# Recognizing an acidic surface: a nanobody against a DUF5615 domain

A surface that mixes carboxylates with hydrocarbon poses a double problem. A binder must cover the nonpolar groups while finding partners for any charges and backbone groups it withdraws from water. The DUF5615 domain-containing protein of a Chloroflexota bacterium presents such a site, spread over helices and loops.

Target sequence: MRVKLDENLPLELKRLFMDSGHDADTVLDEGMGGASDSEVLAACLVEERVLVTQDVDFADIRAYSPGEYPGIIVFRLANQSRNTVMEVGTRLIRTLDRSSPEGHLWIVEDARVRIRD

Starting nanobody: QVQLVESGGGLVQAGGSLRLSCAASGFTDRILAVAWYRQAPGKEREWVAAITYRGGITRYADSVKGRFTISRDNAKNTVYLQMNSLKPEDTAVYYCNVKLRDSSGRFVDYWGQGTQVTVSA

The predicted pose of the binder on its target:
């Protein structure tokens, strides 16, 4: 699967996606540090990449309709430590082997994935 | 019947300008973005520019940034690529690409047949 990681996620998460057979880049890899939310989503649409982010502003379906993008995955974690993000990321990757976020908003929490449309 | 019609290609001298048009018709589903790609002989197709329908956000490949401008006619399903300061390396077939979500909810692309741009030294 093709993904784009927001600048707020650990770079080790990009490697985890790549090692698992996904095509991953980051906002920083494209020189988009400091880009607006709309610019990041436009890049995801053009490049046909699912956005992976910790910025909960992307979870506002009135601002960003999930059906207009390849997919949006928002980490909403009570524990935001690097270790927790990496553990949740590993579980997310296993979930992606079975389910597609295409056209959906997935809210990834410490113990579960929720789908909002 | 869905149609994408590129036009505006041709032969131009280096330093010249051309304006490409992509007219979309027959789409019943929401168009999300339009992109321009190009393919020179013996090379892979490469992305050039894109515009989103929502918000009008534009993006450009580094090789064309500052020379090319993508725009959309709000009253028409037509997207333009204004190409200024053309170089021989811009010679390619230019393709329009429309991105949408179909009625079953799948993210899909449509491609035009292409228009030739030739820039002579």
């Amino acid at each position: 699967m093709r993904v784009k990681l927001d600048e707020n996620l650990p770079l080790e998460l990009k490697r985890l996606f790549m090692d698992s057979g996904h095509d991953a880049d980051t906002v920083l890899d494209e020189g988009m540090g400091g880009a607006s939310d709309s610019e990041v989503l436009a890049a995801c649409l053009v490049e046909e990449r699912v956005l992976v982010t910790q910025d909960v502003d992307f979870a506002d379906i009135r601002a960003y309709s999930p059906g207009e993008y390849p997919g949006i995955i928002v980490f909403r974690l009570a524990n935001q430590s690097r270790n927790t993000v990496m553990e949740v990321g590993t579980r997310l990757i296993r979930t992606l082997d079975r389910s597609s976020p295409e056209g959906h908003l997935w809210i990834v929490e410490d113990a579960r994935v929720r789908i909002r449309d | 019947q869905v149609q994408l019609v590129e036009s505006g290609g041709g032969l131009v001298q280096a330093g010249g300008s051309l304006r490409l048009s992509c007219a979309a018709s027959g789409f019943t589903d929401r168009i999300l973005a339009v992109a321009w790609y190009r393919q020179a002989p013996g090379k892979e197709r490469e992305w050039v520019a894109a515009i989103t329908y929502r918000g009008g956000i534009t993006r450009y490949a580094d090789s064309v940034k500052g020379r090319f401008t993508i725009s959309r006619d709000n009253a028409k399903n037509t997207v333009y690529l204004q190409m200024n300061s053309l170089k021989p390396e811009d010679t390619a077939v230019y393709y329009c690409n429309v991105k949408l979500r179909d009625s079953s909810g799948r993210f899909v692309d449509y491609w035009g047949q292409g228009t030739q741009v030739t820039v002579s030294a």

Effects on binding are inferred from predicted structures of the complex, so both structures and outcomes are computed, not measured. Residues are numbered sequentially along each chain, without an antibody scheme. All mutations belong to the binder and are made on the incumbent, the best design so far.

## 1. Positions 57 and 101

In p.Ile57Lys + p.Arg101Asn, CDR2 gives up an isoleucine resting on target Glu39 and Ala42, and CDR3 an arginine hydrogen-bonded to the backbone of target Gly67 and Tyr69. Computed against the starting design, the pair is negative for binding. No reliable pose emerges. Asparagine may be too short to reach that backbone, but either mutation could be responsible.

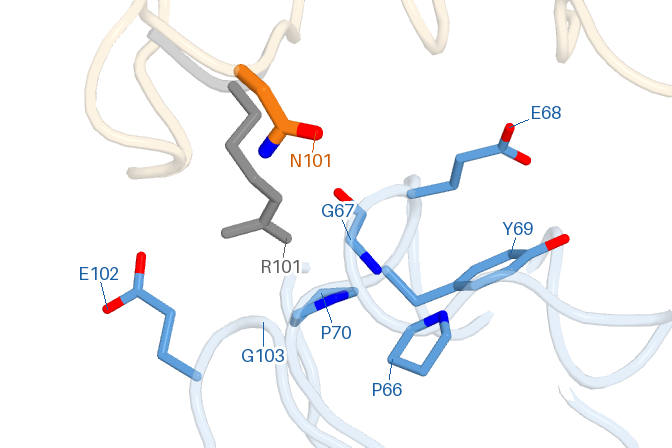
p.Arg101Asn overlaid on the earlier pose near target Gly67 and Tyr69, with the old side chain gray, the new one orange and target residues blue. Throughout, dashed lines are the polar contacts of just the one model drawn; some don't hold up in repeat predictions, and the text doesn't count them.

## 2. Position 102

The mutation p.Asp102Thr replaces a CDR3 aspartate with no lasting target contact. Following it, predicted binding is reduced, and the starting design stays. The binder's placement becomes uncertain, which the contacts do not explain.

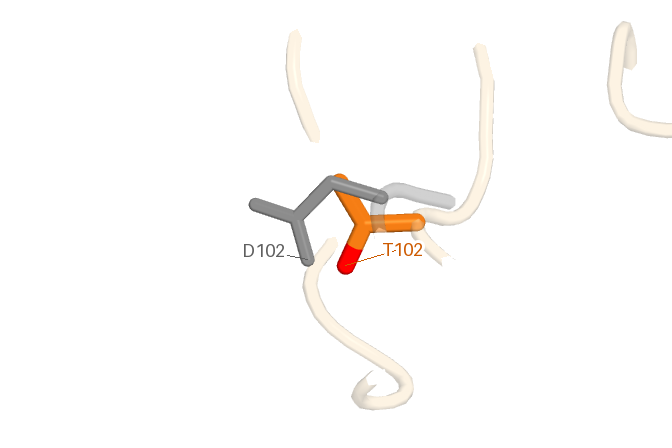
p.Asp102Thr overlaid on the earlier pose, with no target residue near enough to draw.

## 3. Positions 59 and 99

In p.Arg59Asp + p.Lys99Asn, the CDR2 arginine being replaced forms salt bridges with target Glu30 and Glu47, and the CDR3 lysine with target Glu48. The model suggests that the pair leaves affinity far lower than before. No dependable complex results, probably because two complementary charges vanish and an acid is set among acids.

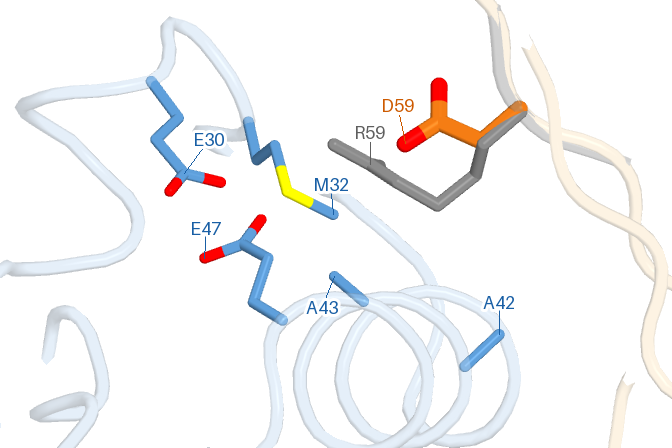
p.Arg59Asp overlaid on the earlier pose near target Glu30 and Glu47.

## 4. Positions 54 and 106

The design p.Arg54Lys + p.Arg106Ser alters a CDR2 arginine paired with target Glu68 and a CDR3 arginine that grazes target Glu102. Our model suggests that it enhances recognition, and it becomes the incumbent. Lys54 keeps the salt bridge, Ser106 makes no persistent contact, and binder Ile57 now reaches target Ser38. The fit may be closer, though neither mutation can be credited alone.

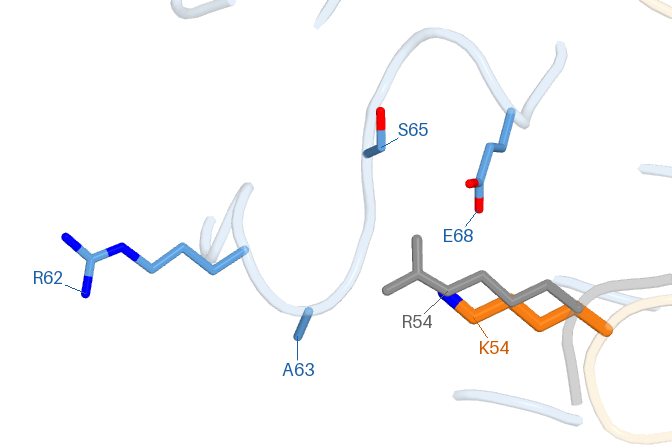
p.Arg54Lys beside target Ala63 and Glu68.

## 5. Positions 59 and 109

With p.Arg59Pro + p.Asp109Ser, the binder surrenders its bridges to target Glu30 and Glu47, along with a CDR3 aspartate lying near the like charge of target Glu48. Predicted binding is on par with that of the incumbent, which is retained. Pro59 rests on target Ala42 and Ser109 hydrogen-bonds to target Glu48, while binder Lys54 loses its salt bridge. Relieved repulsion plausibly offsets the lost ion pairs.

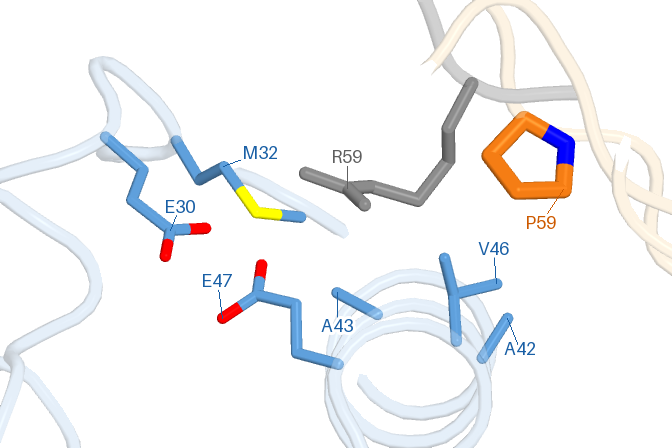
p.Arg59Pro among target Glu30, Ala42 and Glu47.

## 6. Position 101

The mutation p.Arg101Phe removes the arginine that engages the backbone of target Gly67 and Tyr69. Carrying it, the binder is predicted to bind far worse than the incumbent. No pose is well defined. A phenyl ring cannot donate these hydrogen bonds, and apparently nothing here replaces them.

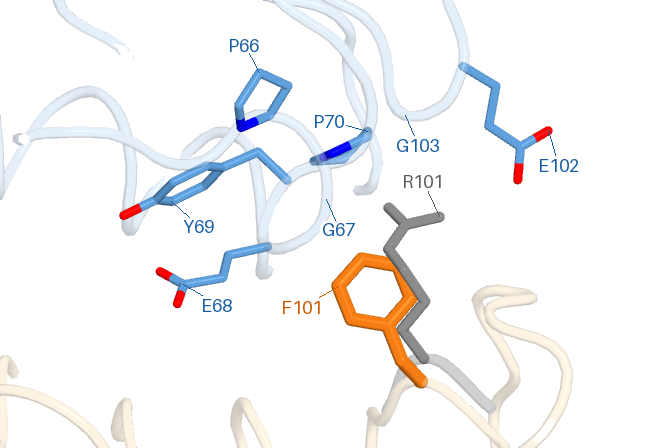
p.Arg101Phe overlaid on the earlier pose near target Gly67 and Tyr69.

## 7. Positions 32, 50, 59 and 107

The design p.Leu32Val + p.Ala50Gly + p.Arg59Thr + p.Phe107Tyr spans all three CDRs. Binder Leu32 and Phe107 touch target Leu45, Ala50 touches target Val46, and Arg59 holds its salt bridges. Computed against the incumbent, the set is strongly negative for binding. No trustworthy pose remains; thinner packing and lost charge may both contribute.

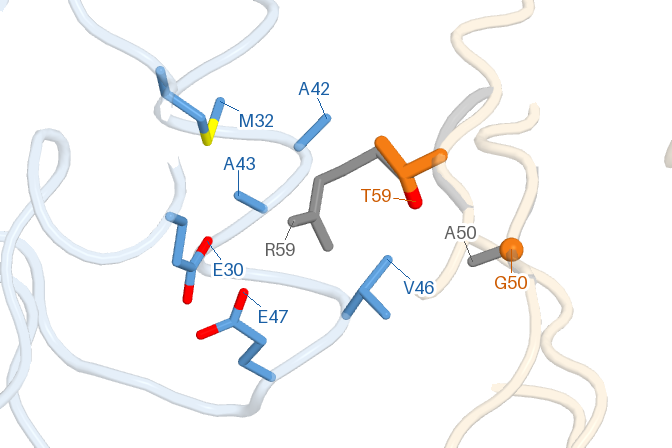
p.Arg59Thr and p.Ala50Gly overlaid on the earlier pose near target Glu30, Val46 and Glu47.

## 8. Positions 101 and 107

In p.Arg101Lys + p.Phe107Ile, CDR3 exchanges its donor to the target backbone and the ring lying on target Leu45 and Glu48. Following these mutations, modelled binding is reduced, and they are dropped. The pose shifts: Lys101 finds no stable partner, and Ile107 meets target Tyr69. Conserving charge and hydrophobicity seems insufficient when side-chain shapes change.

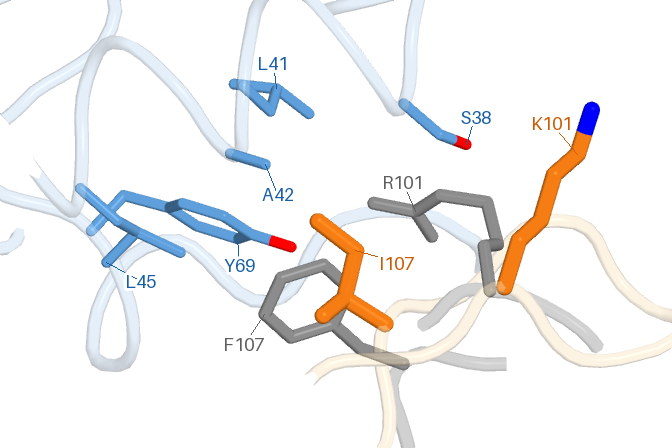
p.Phe107Ile and p.Arg101Lys near target Leu45 and Tyr69, with the old binder overlaid on the new pose.

## 9. Position 32

The mutation p.Leu32Arg replaces the CDR1 leucine packed against target Leu45 and Glu68. The model suggests that it leaves affinity far lower than before. Despite the nearby acid, no credible pose forms. One possibility is that the new arginine crowds binder Arg101, which already occupies the adjoining target loop.

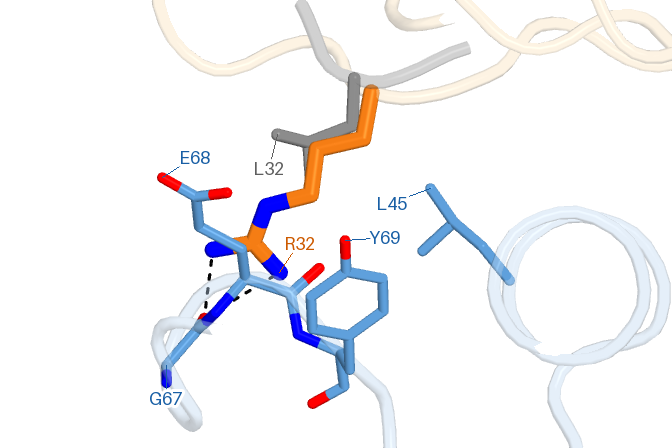
p.Leu32Arg beside target Leu45, Gly67 and Glu68.

## 10. Position 52

In p.Thr52Val, a CDR2 threonine touching target Ala42 trades its hydroxyl for a methyl. Our model suggests that this enhances recognition, and it becomes the incumbent. Val52 covers target Leu45 as well as Ala42, and binder Lys54 gains a hydrogen bond to the backbone of target Ala63. The nonpolar helix face probably suits a side chain with no hydroxyl to desolvate.

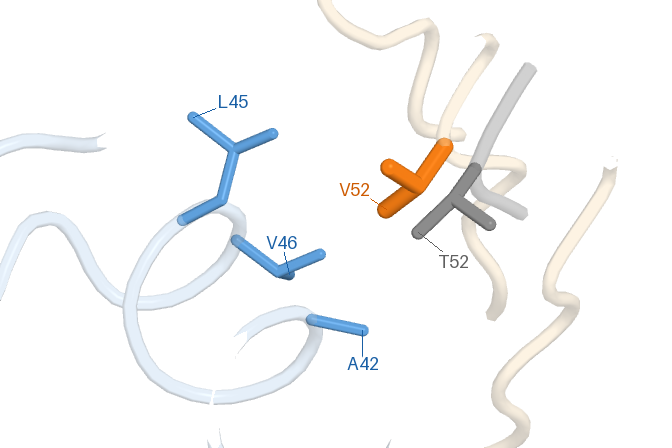
p.Thr52Val beside target Ala42, Leu45 and Val46.

## 11. Position 101

Now p.Arg101Phe is made alongside binder Val52, where the arginine supplements its backbone bonds with a salt bridge to target Glu102. Predicted binding is far worse than that of the incumbent. The pose is again unresolved, suggesting that better helix packing cannot replace these polar links.

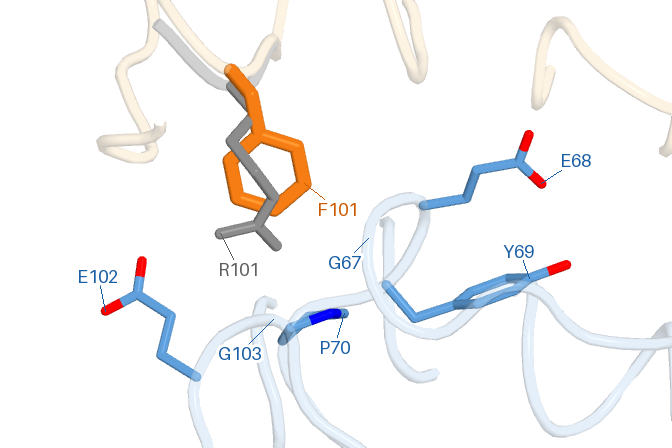
p.Arg101Phe overlaid on the earlier pose near target Gly67, Tyr69 and Glu102.

## 12. Positions 32, 53, 55 and 101

The design p.Leu32Arg + p.Tyr53Arg + p.Gly55Ser + p.Arg101Phe changes both residues facing the target loop around Gly67, plus two CDR2 residues without stable contacts. Carrying all four mutations, the binder is predicted to bind better than the incumbent and succeeds it.

Arg32 keeps the leucine's packing, forms a salt bridge with target Glu68 and hydrogen-bonds to the backbone of target Gly67. Phe101 lies on target Tyr69, Glu102 and Gly103. Each was unfavorable alone, so a handover seems likely: Arg32 assumes the polar role, freeing position 101 for a ring. Binder Arg53 and Ser55 still make no lasting contact, but indirect contributions cannot be excluded.

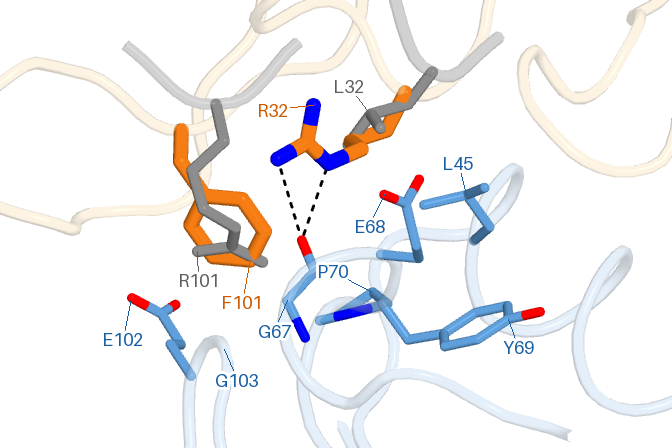
p.Arg101Phe and p.Leu32Arg around target Gly67, Glu68, Tyr69 and Glu102.

## 13. Positions 32 and 107

In p.Arg32Glu + p.Phe107Gly, the partner of target Glu68 reverses charge, and the ring spanning target Leu45, Glu48, Pro70 and Glu102 is removed. Computed against the incumbent, the pair is strongly negative for binding. No reliable pose survives, consistent with repulsion at one position and a cavity at the other.

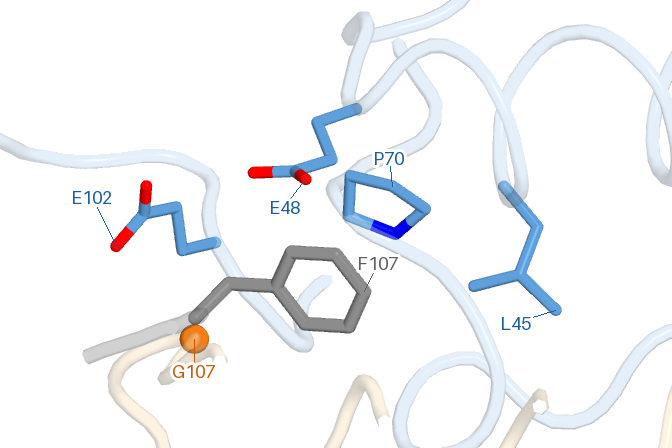
p.Phe107Gly overlaid on the earlier pose near target Leu45, Glu48, Pro70 and Glu102.

## 14. Positions 102 and 109

The design p.Asp102Thr + p.Asp109Ser neutralizes two CDR3 aspartates, the first without a steady partner and the second near target Glu48. Following these mutations, predicted binding is enhanced, and both are kept. Ser109 hydrogen-bonds to target Glu48 and Thr102 stays out of contact, while binder Arg32 and Ala33 leave target Leu45. Turning repulsion into a hydrogen bond is the likeliest benefit, though it is not isolated.

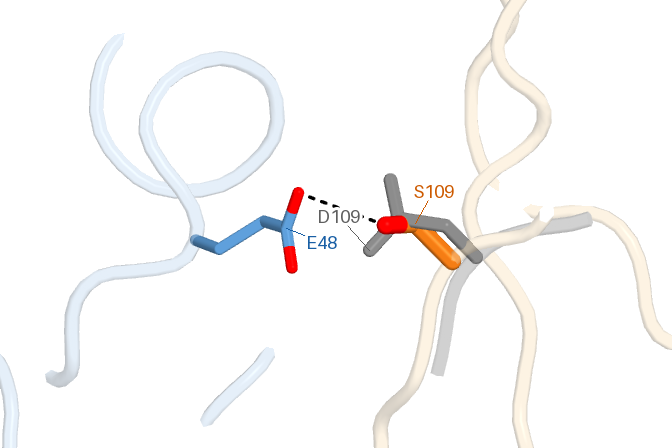
p.Asp109Ser beside target Glu48.

## 15. Positions 32 and 109

With p.Arg32Pro + p.Ser109Thr, the binder alters its links to target Gly67 and Glu68 and its hydroxyl at target Glu48. The model suggests that affinity is left far lower than before. No convincing pose appears. Threonine retains a hydroxyl, so proline, which offers neither charge nor donor, is the likelier cause.

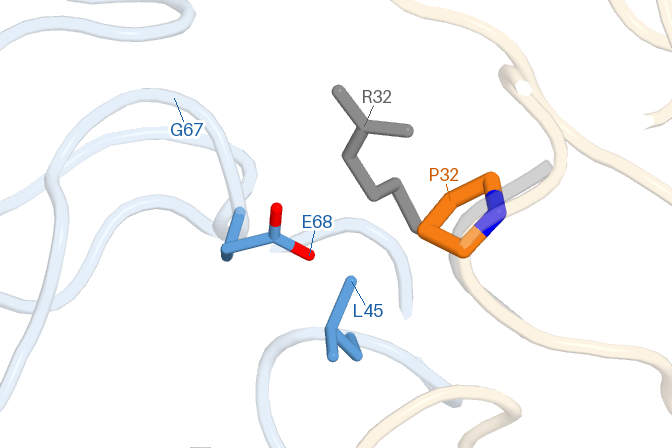
p.Arg32Pro overlaid on the earlier pose near target Gly67 and Glu68.

## 16. Positions 32, 50, 54 and 99

The design p.Arg32His + p.Ala50Leu + p.Lys54His + p.Lys99Tyr replaces three cations at target Glu68 and Glu48 and enlarges the alanine on target Val46. Our model suggests that it greatly hinders recognition. The binder docks differently, with His32 and His54 at target Glu39, and Leu50 and Tyr99 on target Val46. These contacts apparently cannot repay the lost ion pairs.

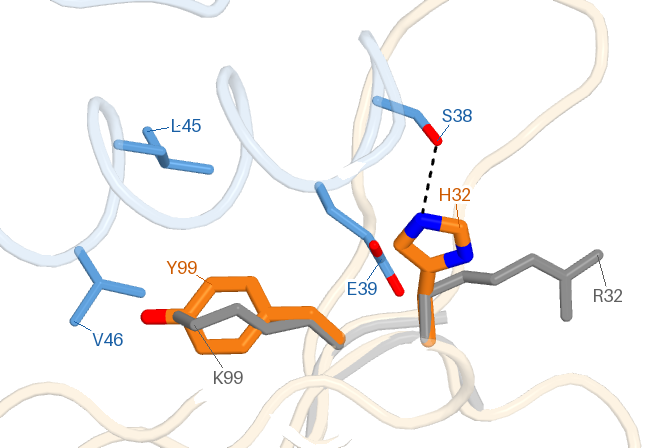
p.Arg32His and p.Lys99Tyr near target Ser38, Glu39, Leu45 and Val46, with the old binder overlaid on the new pose.

## 17. Positions 50 and 101

In p.Ala50Lys + p.Phe101Leu, the residues replaced lie on target Val46 and on target Tyr69, Glu102 and Gly103, respectively. Predicted binding is far worse than that of the incumbent. The placement is indeterminate. Lysine may bury a charge against the valine, and leucine lacks the ring's flat face.

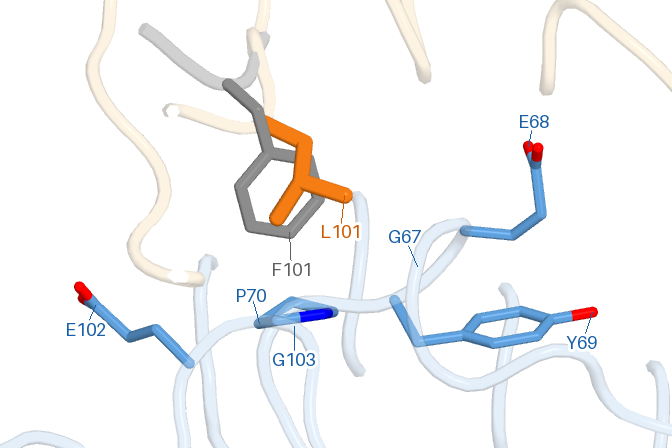
p.Phe101Leu overlaid on the earlier pose near target Tyr69, Glu102 and Gly103.

## 18. Positions 99 and 107

The design p.Lys99His + p.Phe107Ile changes two residues that touch target Glu48, one through a salt bridge and one through its ring. Carrying them, the binder is predicted to bind far worse than the incumbent. No dependable pose is found. Histidine is shorter and mostly neutral, and isoleucine covers less surface, so both may matter.

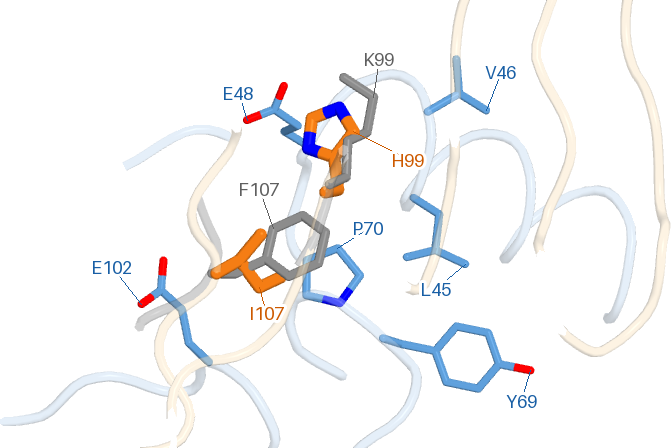
p.Phe107Ile and p.Lys99His overlaid on the earlier pose near target Leu45, Val46, Glu48 and Pro70.

## What the target asks of a binder

Design 14 is the best overall, predicted to bind far better than the start, with a moderately confident interface.

Final sequence: QVQLVESGGGLVQAGGSLRLSCAASGFTDRIRAVAWYRQAPGKEREWVAAIVRKSGITRYADSVKGRFTISRDNAKNTVYLQMNSLKPEDTAVYYCNVKLFTSSGSFVSYWGQGTQVTVSA

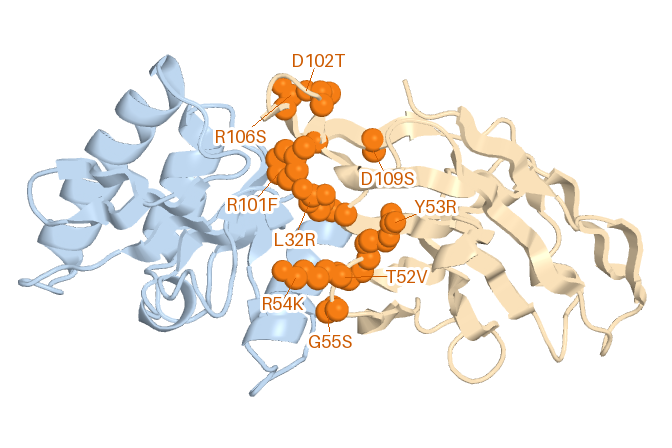
The final complex, with the target pale blue, the binder pale orange and side chains that differ from the start as orange spheres.

The predictions favor nonpolar cover for the target's helical patch of Ala42, Leu45 and Val46, supplied by binder Val52, Ile57, Trp47 and a small Ala50. Around it they favor long cations: binder Arg32 at target Glu68, Lys99 at target Glu48 and, perhaps less strictly, Arg59 at target Glu30. A neutral donor at binder position 109 appears to suit target Glu48.

Toward the target's loops, the favored design places phenylalanines at binder positions 101 and 107. The first is favored only where another residue, here Arg32, bonds to the backbone of target Gly67.

The predictions argue against leaving that backbone without a donor, setting acids opposite the glutamates, enlarging binder position 50 or giving up the ring at binder position 107. Most of these warnings come from combined mutations, so each is provisional.